The binder covers a surface of helices, loops and short strands on a MarR family winged helix-turn-helix transcriptional regulator from Chitinophagaceae. It is an antibody Fv, examined here as a ranked series of variants. Nothing is measured: all structures and binding effects are computational predictions.

Target sequence: MIPSKEFEHIRNTLDAITSLRSAMRQFISKKIKEGNYDITYEMMQLLLVLWRGHEVNQQEIANLLIKNKASITPLIDNLSKRKLVVRTEDPSDRRNKIIALTKAGREYMEAFSPVLDDFFHRIETGVTMAELEMVSEVLMKMRRNLVS

Starting design: VH: EVQLVESGGGLVQPGGSLRLSCAASGFTFSNYAMNWVRQAPGKGLEWVGEIRTPFYDYTTHYAESVKGRFTISRDDSKNSLYLQMNSLKTEDTAVYYCARLPEPGWLRGDPTYKESPWGQGTTVTVSS VL: DIVMTQTPLSLSVTPGQPASISCKSSQSFHPLLEGYFLNWVLQKPGQSPQRLIYEASKRSSGVPDRFSGSGSGTDFTLKISRVEAEDVGVYYCMQLRRRKTFGQGTKLEIK

Folding the sequences together gives this model.
Amino acid sequence: MIPSKEFEHIRNTLDAITSLRSAMRQFISKKIKEGNYDITYEMMQLLLVLWRGHEVNQQEIANLLIKNKASITPLIDNLSKRKLVVRTEDPSDRRNKIIALTKAGREYMEAFSPVLDDFFHRIETGVTMAELEMVSEVLMKMRRNLVS
Amino acid sequence: EVQLVESGGGLVQPGGSLRLSCAASGFTFSNYAMNWVRQAPGKGLEWVGEIRTPFYDYTTHYAESVKGRFTISRDDSKNSLYLQMNSLKTEDTAVYYCARLPEPGWLRGDPTYKESPWGQGTTVTVSS
Amino acid sequence: DIVMTQTPLSLSVTPGQPASISCKSSQSFHPLLEGYFLNWVLQKPGQSPQRLIYEASKRSSGVPDRFSGSGSGTDFTLKISRVEAEDVGVYYCMQLRRRKTFGQGTKLEIK
């Protein structure tokens, strides 16, 4: 029985997205180990969320990392013990804690930035600016289709 | 060159509605949180609200004075920011600016932007 | 919400003399954040605001070194070592937490 070809192109696209995500995880995990950053991949993911320039609460972190809120708390606690992040009050809701990088956390991520530079140069190899713009536009359209 | 251009201002009665637009160019719009800031005649600056990037699921935050009445949205495919203003009050009379405010901890080791562009503003007058 | 209170609200300065503007927040920022969220902006007559200082003490590109920022906790200060004619305008401190707030503004004029 040969499957219908009606969705062949979108299925191939989704498989490529999955394969790319796996390769990205493997690359970063290998660099964490090689560089003796002494943190887990999940902790690095949380640091990367905060490095992108925004305060976030625990629910937003959970949503971004596709994890439940209970699994985020130990990551934040561990990073807080290392003084890389802090919990502060949300000015709009005092019961809600906002997570942000400390100065030490920003310095830690600056030390990691050569890994990010290497990652970006590698992943762009053989990819034109026009291709990147098209892919980004298409991926955002597909996302809008699922969330609207 | 980086540009932000607001439009849609005008005269409206109390209780009315108005939709502002901001067209962005000269930068990758989807990489930046965007803000509305207003300035009533002869008064200081007042932050109205923000909308974050797709990475943060377009989350929004509002000043208490406008929460529940104003809605910020964006269309990254059109490089456009919007402000839907409902239940307008005379106190909402102001010049409305579209702005890319400084962000702490900017990605790639630059914790803030070198520039924080603002538009020229669009005037909203709420009067009977 | 974090209230930012500026003093003075108006300042008239002879060219070449120093100026100092105080900004106090209603809540202390966490010590390990330091001045991370505290900015100063200037709105010159007829212009849109422009950033002068970020992270409490870092000058934006193109800002003369006669401008300096300092402070922590609740108390922040902007200083101009020698005021020039081009420095006229309204200075705002601004905090960039989730609900951003501006100070009331300090109008700087030349005597």

Numbering is sequential along each chain rather than by an antibody scheme. Binder residues carry VH or VL; all others belong to the target. Each step modifies the current lead, initially the starting design, and is compared with it.

Problem: Is predicted binding worse or better with VH Y56F and VH E103I?

Solution: Better. In CDR-H2, VH Y56 hydrogen-bonds to the V49 backbone and rests against H54, V56 and L64. Phenylalanine, lacking the hydroxyl, gives up the bond but keeps that packing and adds R52. In CDR-H3, VH E103 only grazes H54, whereas isoleucine sits against G53. Nonpolar side chains may suit this patch, though neither substitution can be credited alone. Both carry forward.

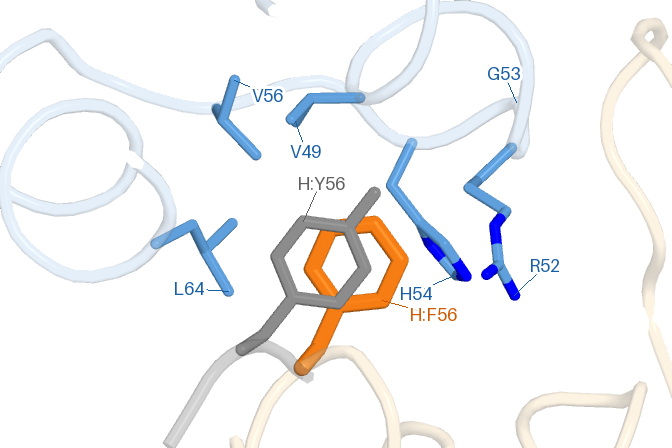
VH Y56F near V49, R52, H54, V56 and L64, with the old side chain gray, the new one orange and target residues blue. In every panel, a dashed line is a polar contact in that particular model; the text counts only contacts that most of the models share.

Problem: Does VL E34G leave predicted affinity intact?

Solution: No, it drops sharply. VL E34 in CDR-L1 lies against K103, an oppositely charged partner. Glycine removes that side chain and may loosen the loop, but the variant cannot be placed reliably on the target, so the cause is inferred. The current lead stays.

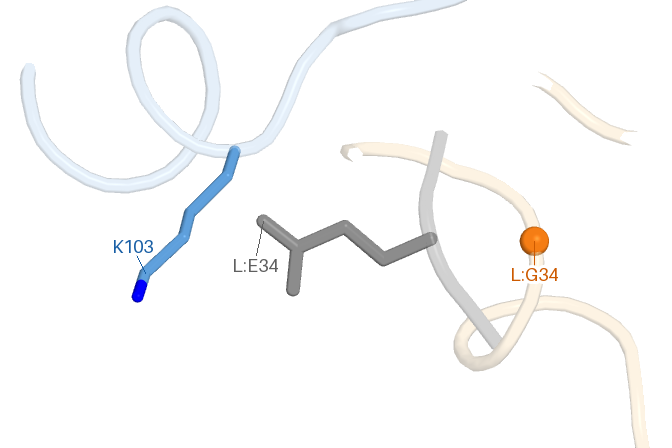
VL E34G beside K103, with the variant laid onto the earlier design's pose.

Problem: Is the variant with VH I103N and VL Y36P expected to hold the target more tightly?

Solution: Seemingly not; its modelled grip loosens greatly. VH I103 contacts G53, and VL Y36 in CDR-L1 leans on K103 and R106. No dependable pose emerges for the variant. Asparagine may be too polar, or proline may distort CDR-L1. Neither is kept.

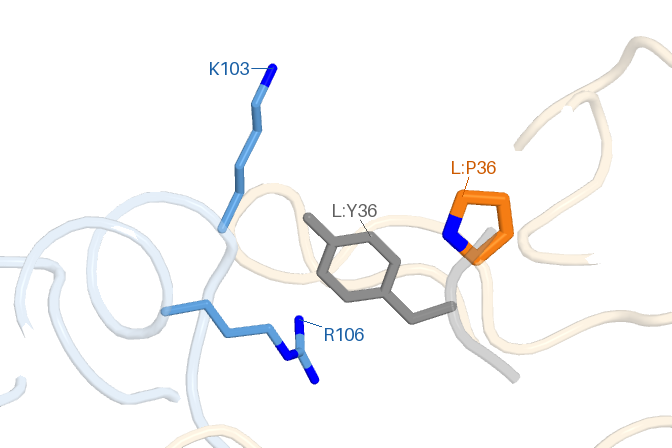
VL Y36P near K103 and R106, overlaid on the earlier design's pose.

Problem: Would swapping the current lead for the variant with VH R52K and VL L33I improve predicted binding?

Solution: Yes, an improvement. VH R52 in CDR-H2 contacts H54 and hydrogen-bonds to the E55 backbone; lysine merely brushes G53. In CDR-L1, VL I33 keeps leucine's hydrophobic contact with V86, and its backbone now bonds to R106. VL Y36 gains a hydrogen bond to H54, while VH F56 leaves V56 and VL H30 leaves T88. A better-seated CDR-L1 may outweigh the losses. Both substitutions carry forward.

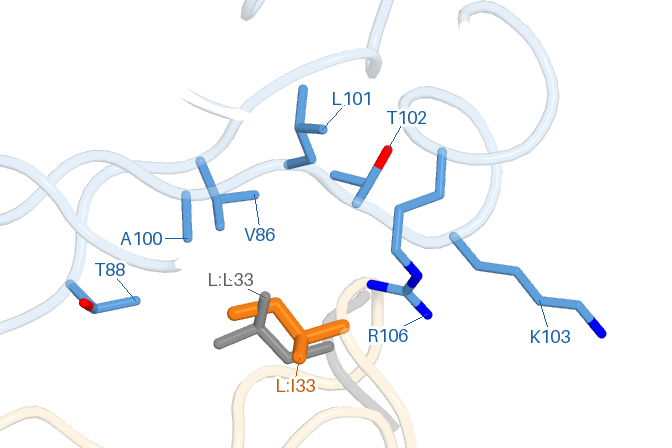
VL L33I among V86, T88, T102, K103 and R106.

Problem: Say we put VL F37N and VL R99G into the binder. Gain, loss, or no real change in predicted binding?

Solution: Loss. VL F37 in CDR-L1 trades its packing against E55 for an asparagine hydrogen bond to H54. VL R99 in CDR-L3 has only a faint contact with S92 to lose. The VL L96 backbone gains a bond to H54, but VH I103 and VL Y36 lose theirs, and the VL R98 backbone releases E55. The ring may support this network. Both substitutions are dropped.

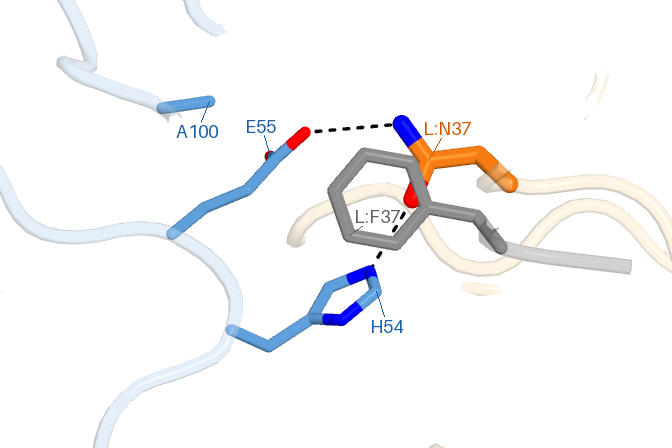
VL F37N near H54, E55 and A100.

Problem: Is computed binding worse or better with VH D57E and VH W106D?

Solution: Worse. VH D57 in CDR-H2 forms a salt bridge with R143 that the longer glutamate fails to keep, suggesting geometry matters alongside charge. VH W106 in CDR-H3 reaches hydrophobic F120, whereas the small, charged aspartate rests on W51. The backbone bond between VH G105 and W51 also disappears. Either substitution could be responsible, and neither is kept.

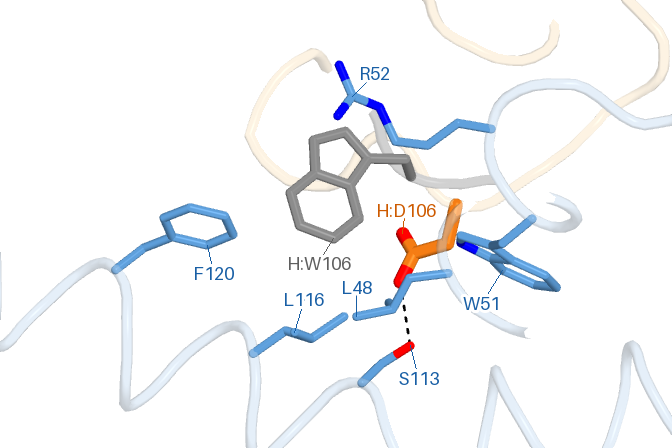
VH W106D with L48, W51, R52, L116 and F120.

Problem: Do VH G105M and VL R98V leave predicted affinity intact?

Solution: Yes, it is about the same. In CDR-H3, methionine replaces glycine's backbone bond to W51 with packing against that residue. In CDR-L3, valine loses arginine's salt bridge with E60 and contact with I98, yet retains the backbone bond and packing at E55. New packing may offset the losses. The current lead stays.

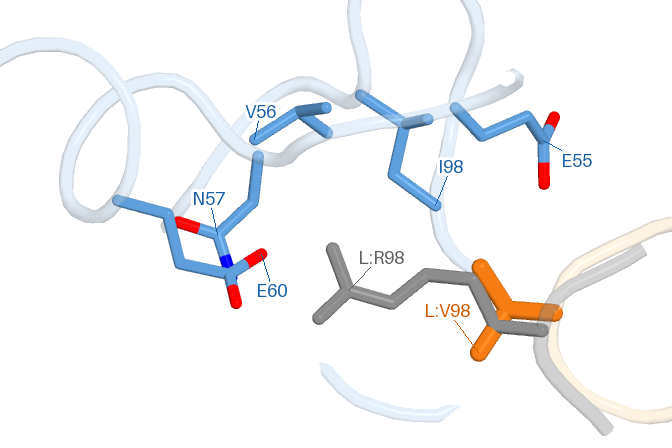
VL R98V near E55, E60 and I98.

Problem: Does the VH P104S variant hold the target more tightly in the model?

Solution: Seemingly not; its predicted grip loosens. VH P104 in CDR-H3 only skims W51 and H54, and serine skims H54 alone. However, VH G105 loses its backbone bond to W51, and VL Y36 its packing against H54. Proline's rigidity probably helps position its neighbors, and it is retained.

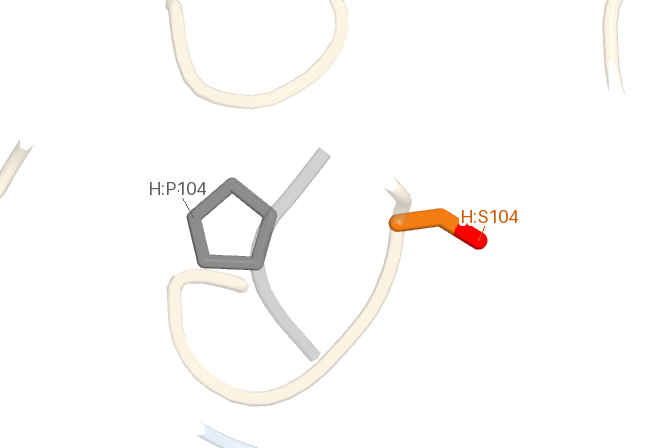
VH P104S, with the old binder laid onto the new pose and no target residue close enough to draw.

Problem: Would adopting VH F55P improve the current lead's predicted binding?

Solution: No, a large setback. VH F55 in CDR-H2 nestles against V49, R52 and L64, while proline hardly reaches the last two. VH F56 regains V56, but the salt bridge from VH D57 to R143 breaks. Proline probably both underfills this largely nonpolar patch and reshapes the loop. Phenylalanine stays.

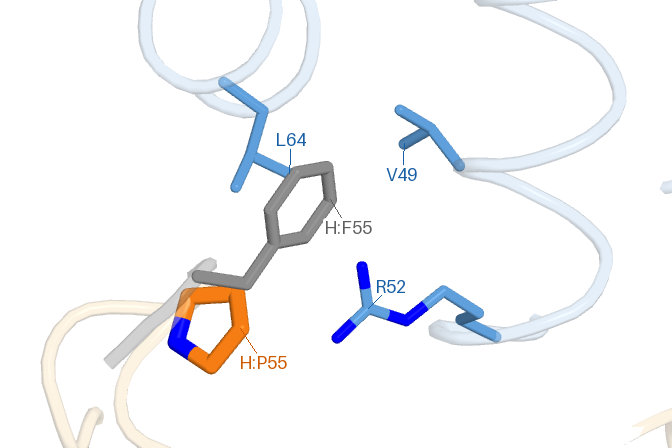
VH F55P beside V49, R52 and L64.

Problem: Say we introduce VH R108Y and VL F37R. Gain, loss, or no real change in computed binding?

Solution: A large loss. VH R108 in CDR-H3 has no consistent target contact, while VL F37 lies against E55. The variant's placement is too uncertain to show new contacts. Removing the VL F37 ring again accompanies a decline, though the tyrosine may contribute. Neither substitution is kept.

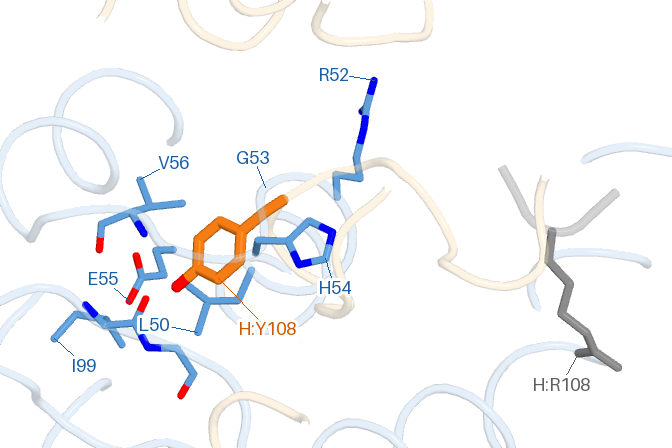
VH R108Y with R52, G53, H54 and E55, overlaid on the earlier design's pose.

Problem: Is predicted binding worse or better with VH P54M?

Solution: Better. VH P54 in CDR-H2 makes no lasting contact, whereas methionine reaches the helical residues M140 and R143. Its long, flexible side chain plausibly suits another methionine and the aliphatic stem of arginine. This substitution earns the credit alone and carries forward.

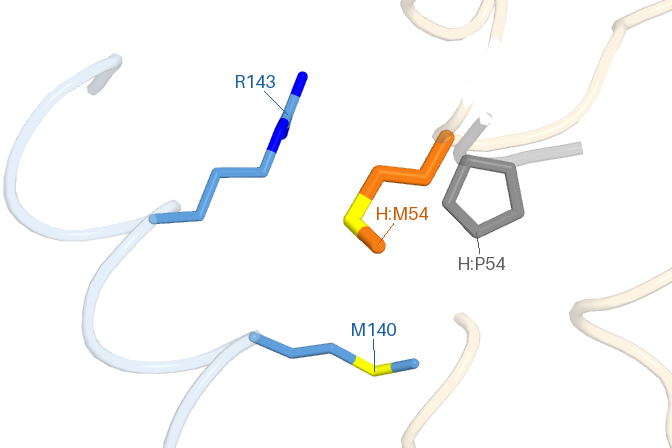
VH P54M beside M140 and R143.

Problem: Do VL F37N and VL R98N leave modelled affinity intact?

Solution: No, it drops. VL N37 hydrogen-bonds to H54 and E55 in place of the ring's packing against both. VL N98 loses the E60 salt bridge and the backbone bond to E55, scarcely meeting E55 or I98. VH K52 picks up E60, but VH F55 leaves L64 and VH W106 leaves L48. The new polar contacts apparently fail to compensate. The current lead stays.

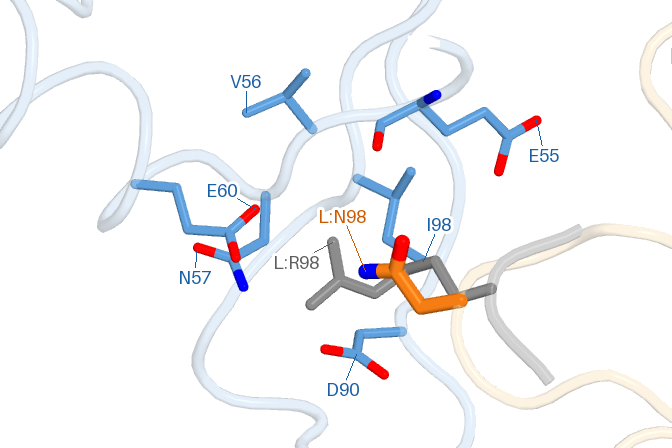
VL R98N near E55, E60, D90 and I98.

Problem: Is the variant with VL Y36G and VL R97K expected to hold on more tightly?

Solution: Seemingly not; its predicted grip stays similar. Glycine gives up tyrosine's contacts with H54 and most of its contact with R106. In CDR-L3, lysine loses arginine's hydrogen bond to T88 but preserves the packing and salt bridge with E55. New contacts of VH F56 with V49 and VH R108 with W51 may compensate. Neither substitution is adopted.

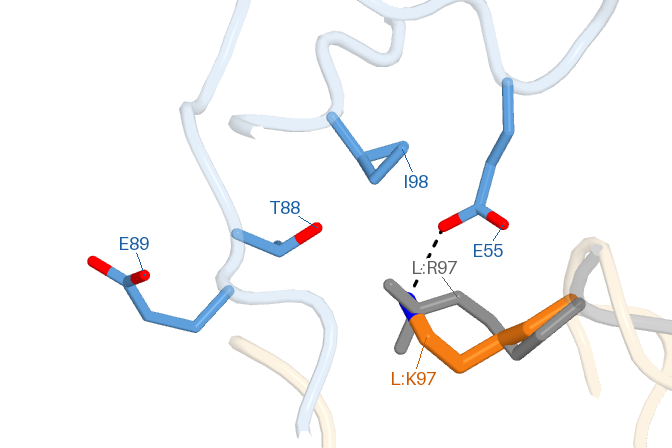
VL R97K with E55, T88, E89 and I98.

Problem: Would switching to the variant with VH Y58E and VL Y36R improve predicted binding?

Solution: No, a setback. VH Y58 in CDR-H2 lightly touches R143, and glutamate finds no stable partner despite its complementary charge. VL R36 loses tyrosine's contacts with H54 and puts a positive charge against R106. Since glycine appears tolerated here, repulsion is a likelier cause than the missing ring, though VH Y58E may share the blame. Both are dropped.

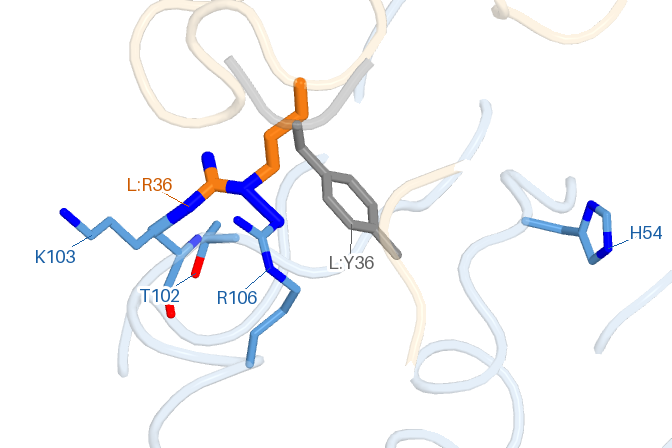
VL Y36R near H54, K103 and R106.

The best design overall combines VH R52K, VH P54M, VH Y56F, VH E103I and VL L33I. Its predicted binding is far better than the start's, and its interface is modelled with confidence.

Final design: VH: EVQLVESGGGLVQPGGSLRLSCAASGFTFSNYAMNWVRQAPGKGLEWVGEIKTMFFDYTTHYAESVKGRFTISRDDSKNSLYLQMNSLKTEDTAVYYCARLPIPGWLRGDPTYKESPWGQGTTVTVSS VL: DIVMTQTPLSLSVTPGQPASISCKSSQSFHPLIEGYFLNWVLQKPGQSPQRLIYEASKRSSGVPDRFSGSGSGTDFTLKISRVEAEDVGVYYCMQLRRRKTFGQGTKLEIK

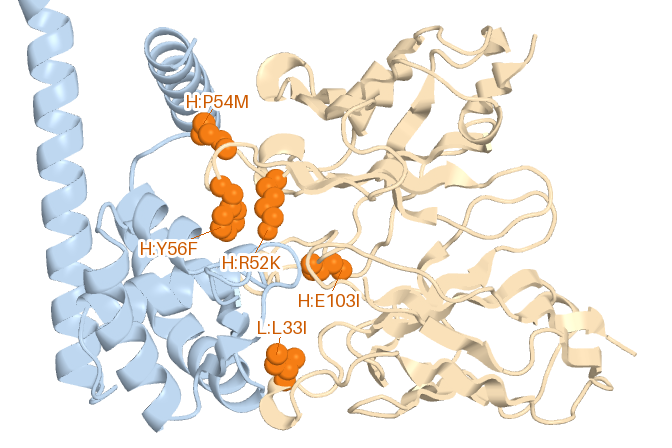
The final complex, with the target pale blue, the binder pale orange and side chains that differ from the start as orange spheres.

The predictions favor nonpolar side chains against the target's helices: VH M54 at M140 and R143, and aromatic VH F55 and VH F56 around V49, R52 and L64, with the short acid VH D57 pairing with R143. In CDR-H3, they favor nonpolar VH I103, rigid VH P104 and bulky VH W106, which spans L48, W51, R52 and F120.

On the light chain, they favor hydrophobic VL I33 at V86, acidic VL E34 at K103, aromatic VL F37 over H54 and E55, and a positive charge at VL position 97 for E55. At VL position 98, the backbone bond to E55 may matter more than the charge.

The clearest things to avoid are glycine at VL position 34, proline at VH position 55 and serine at VH position 104. Paired substitutions argue, less firmly, against polar replacements for VL F37 or VH W106, a longer acid at VH position 57, and proline or a positive charge facing R106.